# Designing a nanobody against a bacterial WYL domain-containing protein

Target, a WYL domain-containing protein: MYRNKFIQAIHDLRKVKLSFFSKEDGRVVERTCAPMDFGPSRRAKNKADRYHLWDYDSDTKQHVLSLLPGQVQNIEVLESSFKPSEFVTWATDWVVPRNWGTYS

Starting nanobody, numbered sequentially along its chain: QLQLVESGGGLVQPGGSLRLSCEASGFTFSLYNMGWYRQAPGKQRELVAFIRSDGREVYADSVKGRFTISRDNAKNTVYLQMNSLRPEDTAIYYCAANDDGGYPPYIYWGKGTPVTVSS

Modelled complex:
């Protein structure tokens, strides 16, 4: 369970290195991400809590990863930081409270 | 279907006031985050203010202290009171509704109401 360190990285504005199994690639991949939220996805039928991340390494326009805990192999908190303005373009309604200024 | 209908835009002198209204239908209004965006010619659409379903308000720095967003869930209406207007506030103002819980949420847009601030 990486929940506590993931939520702390949200508060600290720290990037994470995410390891997960990619169905497309058929293997575990690593991605540099910003941790966005931890909670259910309204659009999913299964309301279980997920890790929501912004994937900086995506080579498509789809940058958002929403992963059930069982899909996550590892989360490593990095020294590098992010700014929410790099990806937040909408009026937010986060499950996990945070102090991100205008992006809270 | 979901609809957002803006009204209250127009021509006003600098220092003046306008009150925008957005009447919503086709969804459970009290569950949605509601907001106002604006787009000036040649610029990207930008958030002006929004009000969450729980009542929390957020404002762009450029409008803090001059604009007030509010909602009336009984009337399915969100308002933007715009005071101390400046020429830089000239734009088309769009009502927006965000569904709950998306990353990003789906944004439903109104058609817009033009606001011109000119001496």
């Amino acid at each position: 369970m990486y929940r506590n360190k993931f939520i702390q990285a949200i508060h600290d504005l720290r990037k994470v290195k995410l390891s997960f199994f990619s169905k497309e690639d058929g293997r575990v991949v690593e991605r540099t991400c910003a941790p966005m939220d931890f909670g259910p996805s309204r659009r999913a039928k299964n309301k279980a809590d997920r890790y929501h991340l912004w994937d900086y390494d995506s080579d498509t326009k789809q940058h958002v990863l929403s992963l059930l805990p069982g899909q996550v192999q590892n989360i490593e908190v990095l020294e590098s930081s992010f700014k929410p303005s790099e990806f937040v373009t909408w009026a937010t309604d986060w499950v996990v409270p945070r102090n991100w200024g205008t992006y809270s | 279907q979901l609809q957002l209908v803006e009204s209250g835009g127009g021509l006003v002198q600098p220092g003046g006031s306008l009150r925008l209204s957005c009447e919503a239908s086709g969804f459970t209004f009290s569950l949605y985050n509601m907001g106002w965006y604006r787009q000036a010619p040649g610029k990207q659409r930008e958030l002006v203010a929004f009000i969450r379903s729980d009542g929390r308000e957020v404002y762009a720095d450029s409008v803090k202290g001059r604009f007030t967003i509010s909602r009336d869930n009984a009337k399915n209406t969100v308002y933007l009171q715009m005071n101390s207007l400046r020429p830089e506030d000239t734009a088309i103002y769009y009502c927006a509704a965000n569904d709950d819980g998306g990353y990003p949420p789906y944004i439903y847009w109104g058609k817009g109401t033009p606001v011109t601030v000119s001496s």

Every structure and outcome here comes from computed predictions of the interface, not from measurements.

## The binder's CDR loops

Q: Trial 1 makes the mutation Y32Q in CDR1, where the binder's Tyr32 has no consistent contact with the target. How does the variant compare with the starting design?

A: The two are about level by the score, so the starting design remains the running best. Gln32 finds no lasting partner either, which probably explains why trading a ring for an amide matters so little.

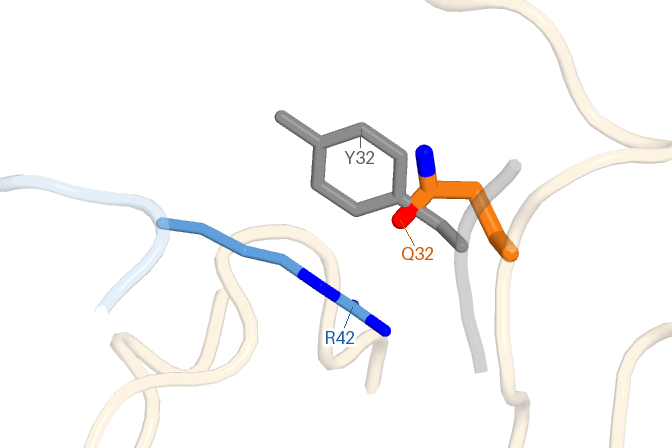
Y32Q is shown with target Arg42, the old side chain in gray, the new one in orange and the target in blue. In every panel, a dashed line is a polar contact in that particular model; the discussion ignores those that don't recur across predictions.

Q: Trial 2 makes V58N+P104N. Val58 in CDR2 grazes target Thr102. Pro104 in CDR3 rests against target Trp90, and its backbone hydrogen-bonds to target Arg43. What do two asparagines do?

A: They are predicted to stabilize the complex, and both enter the running best. Asn104 gives up the Arg43 bond but lies against target Trp54 as well as Trp90, while Asn58 brushes target Gly101, Thr102 and Ser104. Elsewhere, binder Asn33 and Tyr37 gain hydrogen bonds to the backbones of target Ala91 and Thr89, respectively, and binder Leu47 meets target Thr102. Removing proline's constraint may let CDR3 settle differently, though neither mutation is tested alone.

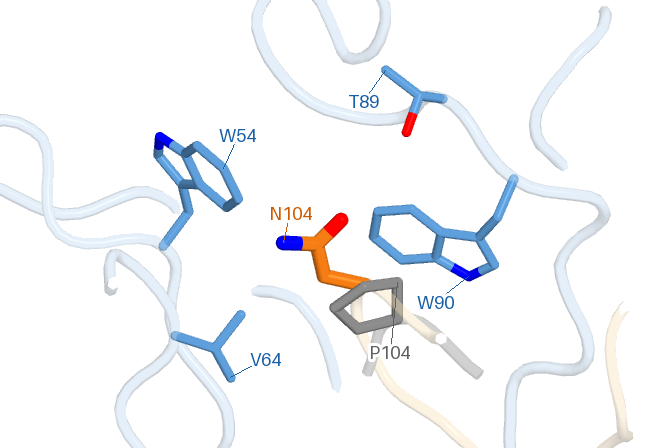
P104N is shown with target Trp54, Val64, Thr89 and Trp90.

## CDR3 around target Asp37 and Trp90

Q: Trial 3 makes N98Q+Y103K in CDR3. Asn98 touches target Ala91 and hydrogen-bonds to its backbone. Tyr103 nestles among target Met36, Asp37, His52 and Trp94, with a hydrogen bond to Asp37. How do a longer amide and a positive charge fare?

A: The variant is expected to be a much weaker binder and is dropped. It has no reliable placement on the target, so new contacts cannot be assigned. Lysine could in principle pair with Asp37, but it lacks the flat ring, and glutamine may overshoot Ala91. Either could be responsible.

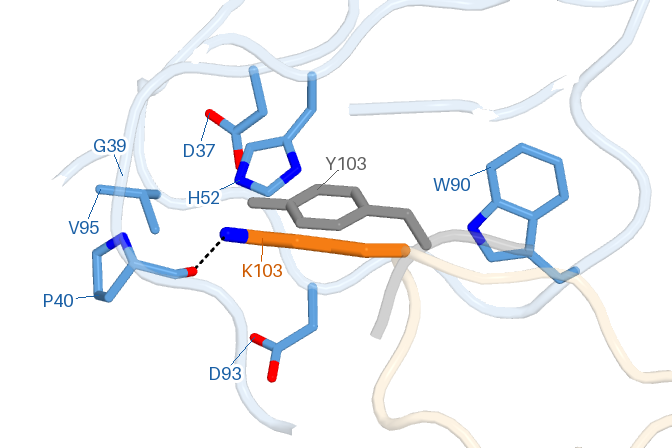
Y103K is shown with target residues including Asp37, His52 and Trp90.

Q: Trial 4 makes N58D+P105R. Asn58 lightly touches target Gly101, Thr102 and Ser104, and Pro105 in CDR3 sits against target Trp90. What follows when both become charged?

A: The pair is predicted to destabilize the complex greatly, and neither is kept. No dependable binding arrangement emerges. Proline offers tryptophan a compact nonpolar face that a flexible arginine may not reproduce, but Asp58 could also contribute.

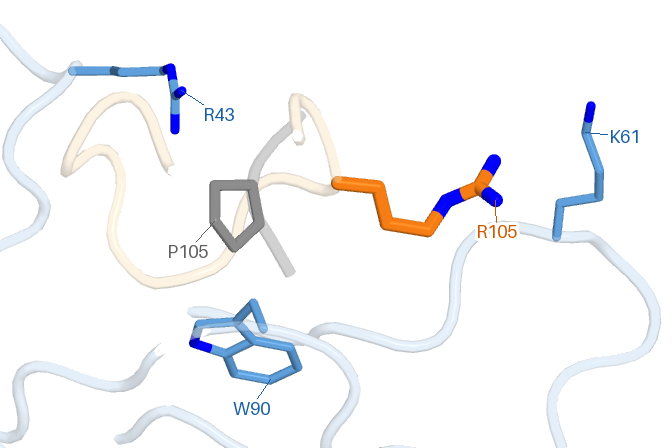
P105R is overlaid on the earlier design's pose, with target Arg43, Lys61 and Trp90.

Q: Trial 5 makes I107W. Ile107 in CDR3 contacts target Thr89 and Trp90. What does a larger hydrophobic side chain do here?

A: The variant is far inferior by the score, so Ile107 stays. Its position on the target is uncertain, but this time the loss belongs to one mutation. Most likely an indole ring is too bulky for the space that isoleucine fills.

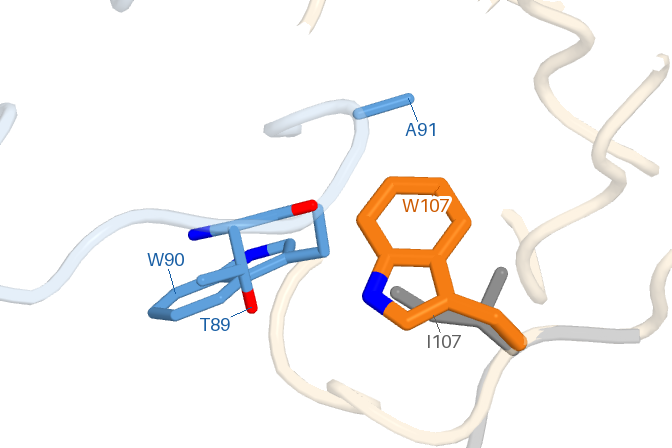
I107W is overlaid on the earlier design's pose, with target Thr89, Trp90 and Ala91.

Q: Trial 6 makes Y103M+N104I. Binder Tyr103 occupies the site around target Asp37 and His52, and Asn104 lies against target Trp54 and Trp90. How do two nonpolar replacements compare?

A: A much weaker binder is expected, and the running best stands. The prediction cannot settle on a complex. Methionine lacks tyrosine's ring and hydroxyl, while beta-branched isoleucine disfavors some backbone shapes open to asparagine. Either cost might outweigh the added hydrophobic character.

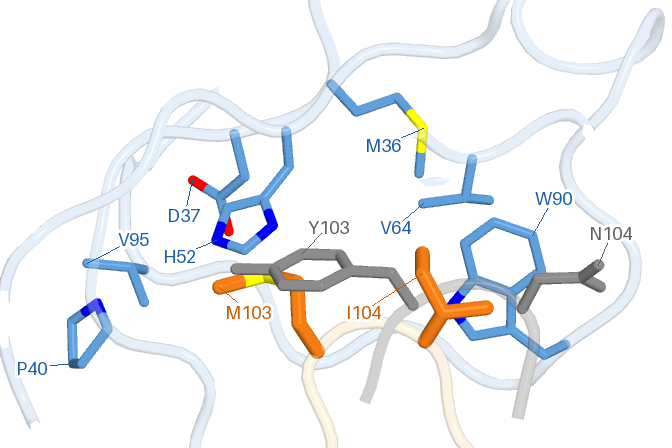
Y103M+N104I is shown with target residues including Met36, Asp37, His52 and Trp90.

Q: Trial 7 makes G101Y+N104L in CDR3. Binder Gly101 only skims target Arg42, while Asn104 contacts target Trp54 and Trp90. What is the effect?

A: These mutations are predicted to destabilize the complex severely and are discarded. There are no trustworthy new contacts to read. The loop may need glycine's flexibility at 101. Alternatively, position 104 may poorly tolerate branched hydrophobic residues, which would also fit trial 6.

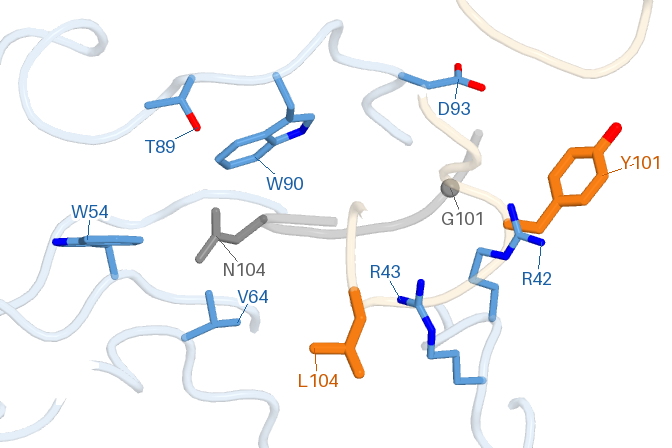
G101Y+N104L is overlaid on the earlier design's pose, with target residues including Arg42, Trp54 and Trp90.

## CDR2 and CDR3 across the target's loops and strands

Q: Trial 8 makes F50L+N58H in CDR2. Phe50 covers target Ala91 and Thr92, and Asn58 brushes the target's C-terminal residues. How does this pair do?

A: By the score it is far inferior, and it is set aside. The binder is not placed with any certainty. Leucine may cover less surface than phenylalanine, and histidine may crowd the target's tail, but this trial cannot separate the two.

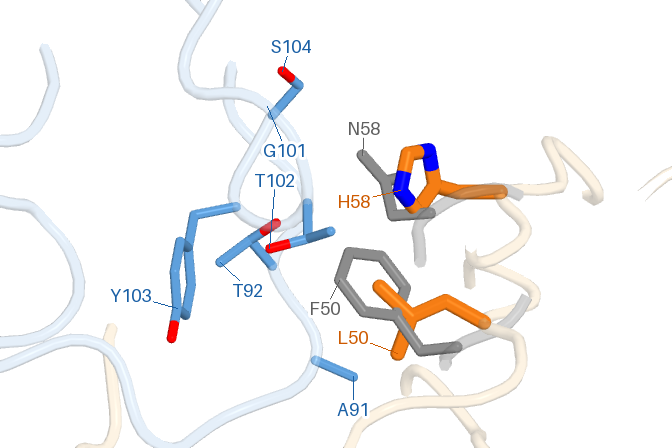
F50L+N58H is shown with target Ala91, Thr92 and Gly101 through Ser104.

Q: Trial 9 makes D99S+Y103F. Asp99 in CDR3 forms a salt bridge with target Arg43. Binder Tyr103 hydrogen-bonds to target Asp37 and also touches target Met36, His52 and Trp94. What happens?

A: The variant is expected to be a far weaker binder and is not retained. Its docking is unresolved. Phenylalanine keeps the ring without the hydroxyl, and serine removes the charge, suggesting that at least one of these polar interactions matters greatly.

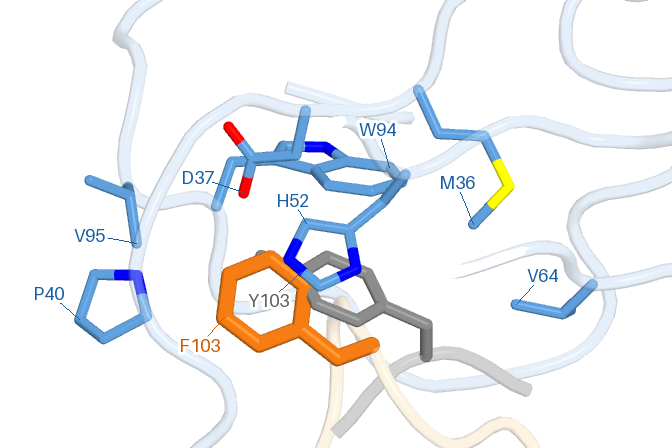
Y103F is shown with target residues including Met36, Asp37, His52 and Trp94.

Q: Trial 10 makes N98F+Y103D. Asn98 bonds to the backbone of target Ala91, and binder Tyr103 to target Asp37. Where does this variant rank?

A: It is far inferior to the running best by the score and is dropped, with no credible bound geometry. Phenylalanine's side chain cannot supply asparagine's hydrogen bond, and Asp103 would bring a negative charge near target Asp37. Both are plausible causes.

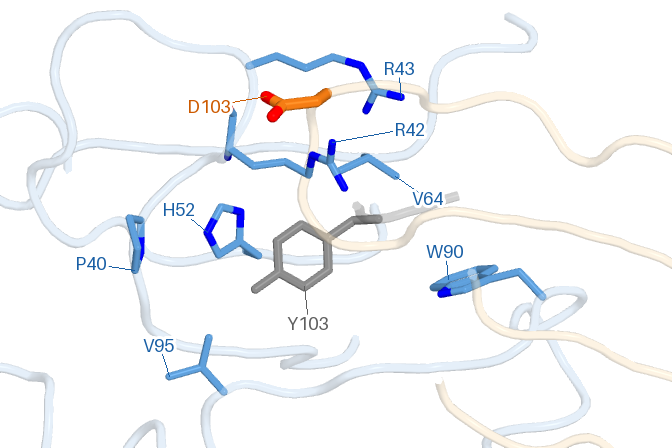
Y103D is overlaid on the earlier design's pose, with target residues including Arg42, His52 and Trp90.

Q: Trial 11 makes N58D+Y103W. Asn58 grazes the target's tail, while binder Tyr103 sits among target Met36, Asp37, His52 and Trp94. How do an acid and a larger ring fare?

A: Together they are predicted to destabilize the complex sharply, leaving the running best unchanged. The modelled interface is too uncertain to interpret. Tryptophan may not fit tyrosine's site, but N58D also appears in trial 4 and could contribute to both losses.

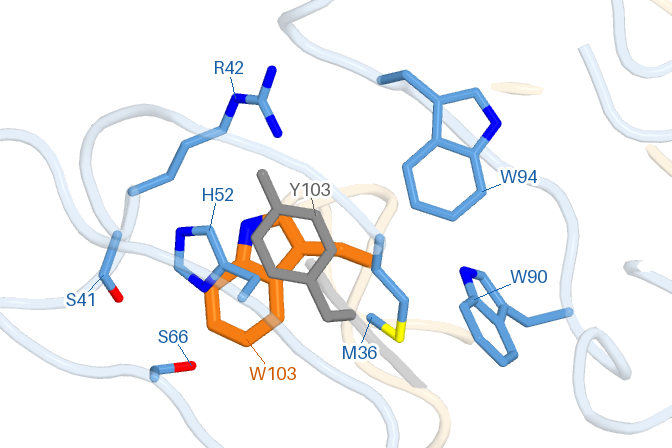
Y103W is shown with target residues including Met36, His52, Trp90 and Trp94.

Q: Trial 12 makes N58R alone. Asn58 has only glancing contact with target Gly101, Thr102 and Ser104. What does arginine do?

A: It is expected to give a much weaker binder and is rejected. No convincing complex forms in the prediction, and the faint original contacts do not explain so large a loss. Arginine's length or charge may be hard to accommodate beside the target's tail.

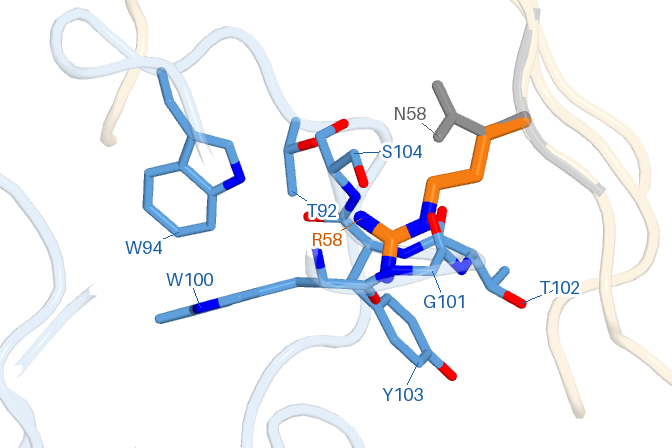
N58R is overlaid on the earlier design's pose, with target residues including Gly101, Thr102 and Ser104.

## Contacts with target Ala91 to Asp93

Q: Trial 13 makes R52T+N98I. Arg52 in CDR2 lies against target Asp93 and forms a salt bridge with it. Asn98 touches target Ala91 and bonds to its backbone. What is the result?

A: The variant is far inferior by the score, and both original residues stay. Its binding orientation is undetermined. Threonine cannot form the salt bridge, nor isoleucine a side-chain hydrogen bond, so either loss may loosen the hold on this target loop.

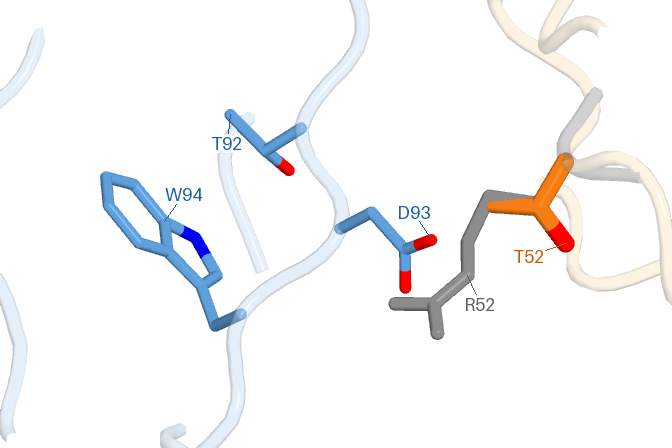
R52T is overlaid on the earlier design's pose, with target Thr92, Asp93 and Trp94.

Q: Trial 14 makes F50L by itself. Phe50 lies over target Ala91 and Thr92. How does leucine compare?

A: Leucine is predicted to destabilize the complex, so Phe50 remains. Leu50 still meets Ala91 but no longer reaches Thr92, suggesting that the ring's breadth is useful. The loss is smaller than in trial 8, which implies that His58 adds to the damage there.

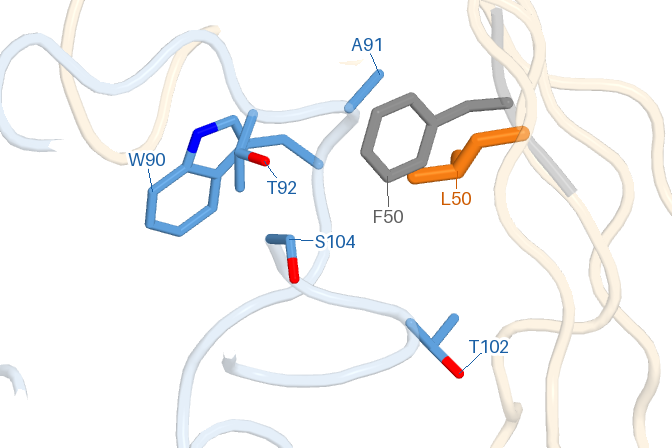
F50L is shown with target residues including Trp90, Ala91 and Thr92.

Q: Trial 15 makes N33I+N58A. Asn33 in CDR1 hydrogen-bonds to the backbone of target Ala91, and Asn58 skims the target's tail. What follows when both become nonpolar?

A: The variant is expected to be a much stronger binder and becomes the running best. Ile33 presses against Ala91 in place of the hydrogen bond, and Ala58 has no persistent contact. Isoleucine may suit the methyl group of Ala91 while avoiding the cost of burying an amide, and a small residue at 58 may relieve crowding. The credit belongs to the pair.

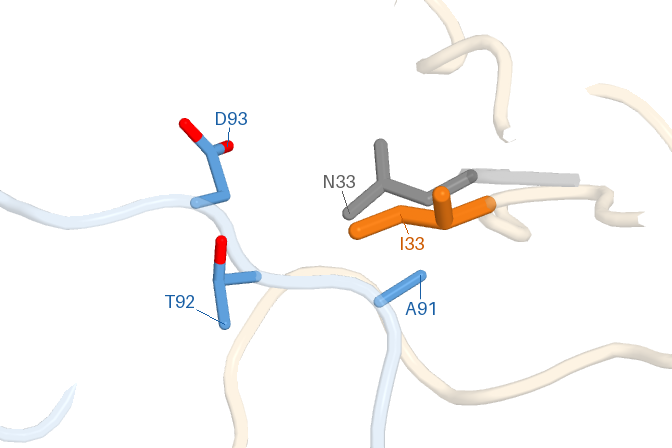
N33I is shown with target Ala91, Thr92 and Asp93.

## CDR3 beside target Arg42

Q: Trial 16 makes D100S in CDR3. Asp100 hydrogen-bonds through its backbone to target Arg42. What does removing its charge do?

A: The variant is superior by the score and becomes the running best. Ser100 keeps the backbone bond, while binder Leu47 loses its contact with target Thr102. These contacts do not explain the gain. Perhaps a carboxylate with no salt bridge is costlier to pull out of water than a small hydroxyl.

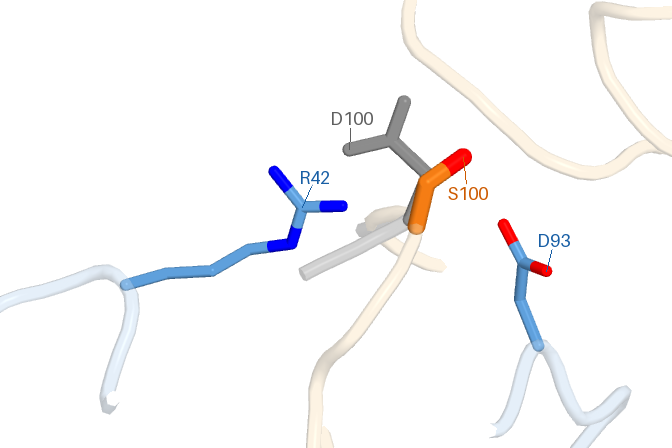
D100S is shown with target Arg42 and Asp93.

## The whole interface

The best design overall carries N33I+V58A+D100S+P104N relative to the start. It is far superior to the starting design by the score, and its interface is predicted with confidence.

Final nanobody: QLQLVESGGGLVQPGGSLRLSCEASGFTFSLYIMGWYRQAPGKQRELVAFIRSDGREAYADSVKGRFTISRDNAKNTVYLQMNSLRPEDTAIYYCAANDSGGYNPYIYWGKGTPVTVSS

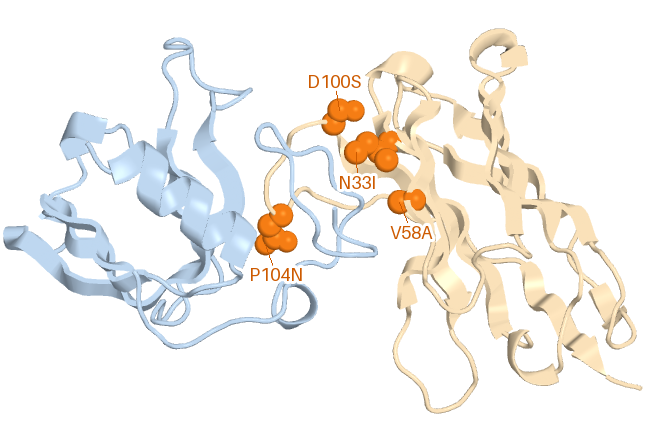
The final complex is shown with the target in pale blue, the binder in pale orange and the side chains that differ from the start as orange spheres.

The predictions favor a binder that surrounds the target loop from Thr89 to Asp93. Nonpolar Ile33 and aromatic Phe50 cover target Ala91, while the modestly sized Asn104, Pro105 and Ile107 gather around target Trp90. Binder Tyr37, Arg52 and Asn98 hydrogen-bond to this loop's backbone, and the backbone of binder Gly102 bonds to Trp90.

They also favor tyrosine at binder position 103, with its ring among target Met36, His52, Val64 and Trp94 and a hydrogen bond to target Asp37. Charges have defined partners: binder Arg56 pairs with target Asp93, and binder Asp99 with target Arg43. Small neutral residues are preferred at binder position 100, where the backbone makes the contact, and appear to suit position 58.

The predictions argue against Trp107, Arg58 and Leu50 in the binder, each unfavorable on its own. Every variant replacing binder Asn98 or Tyr103 also fares far worse, though always alongside another mutation, so keeping both is the cautious choice.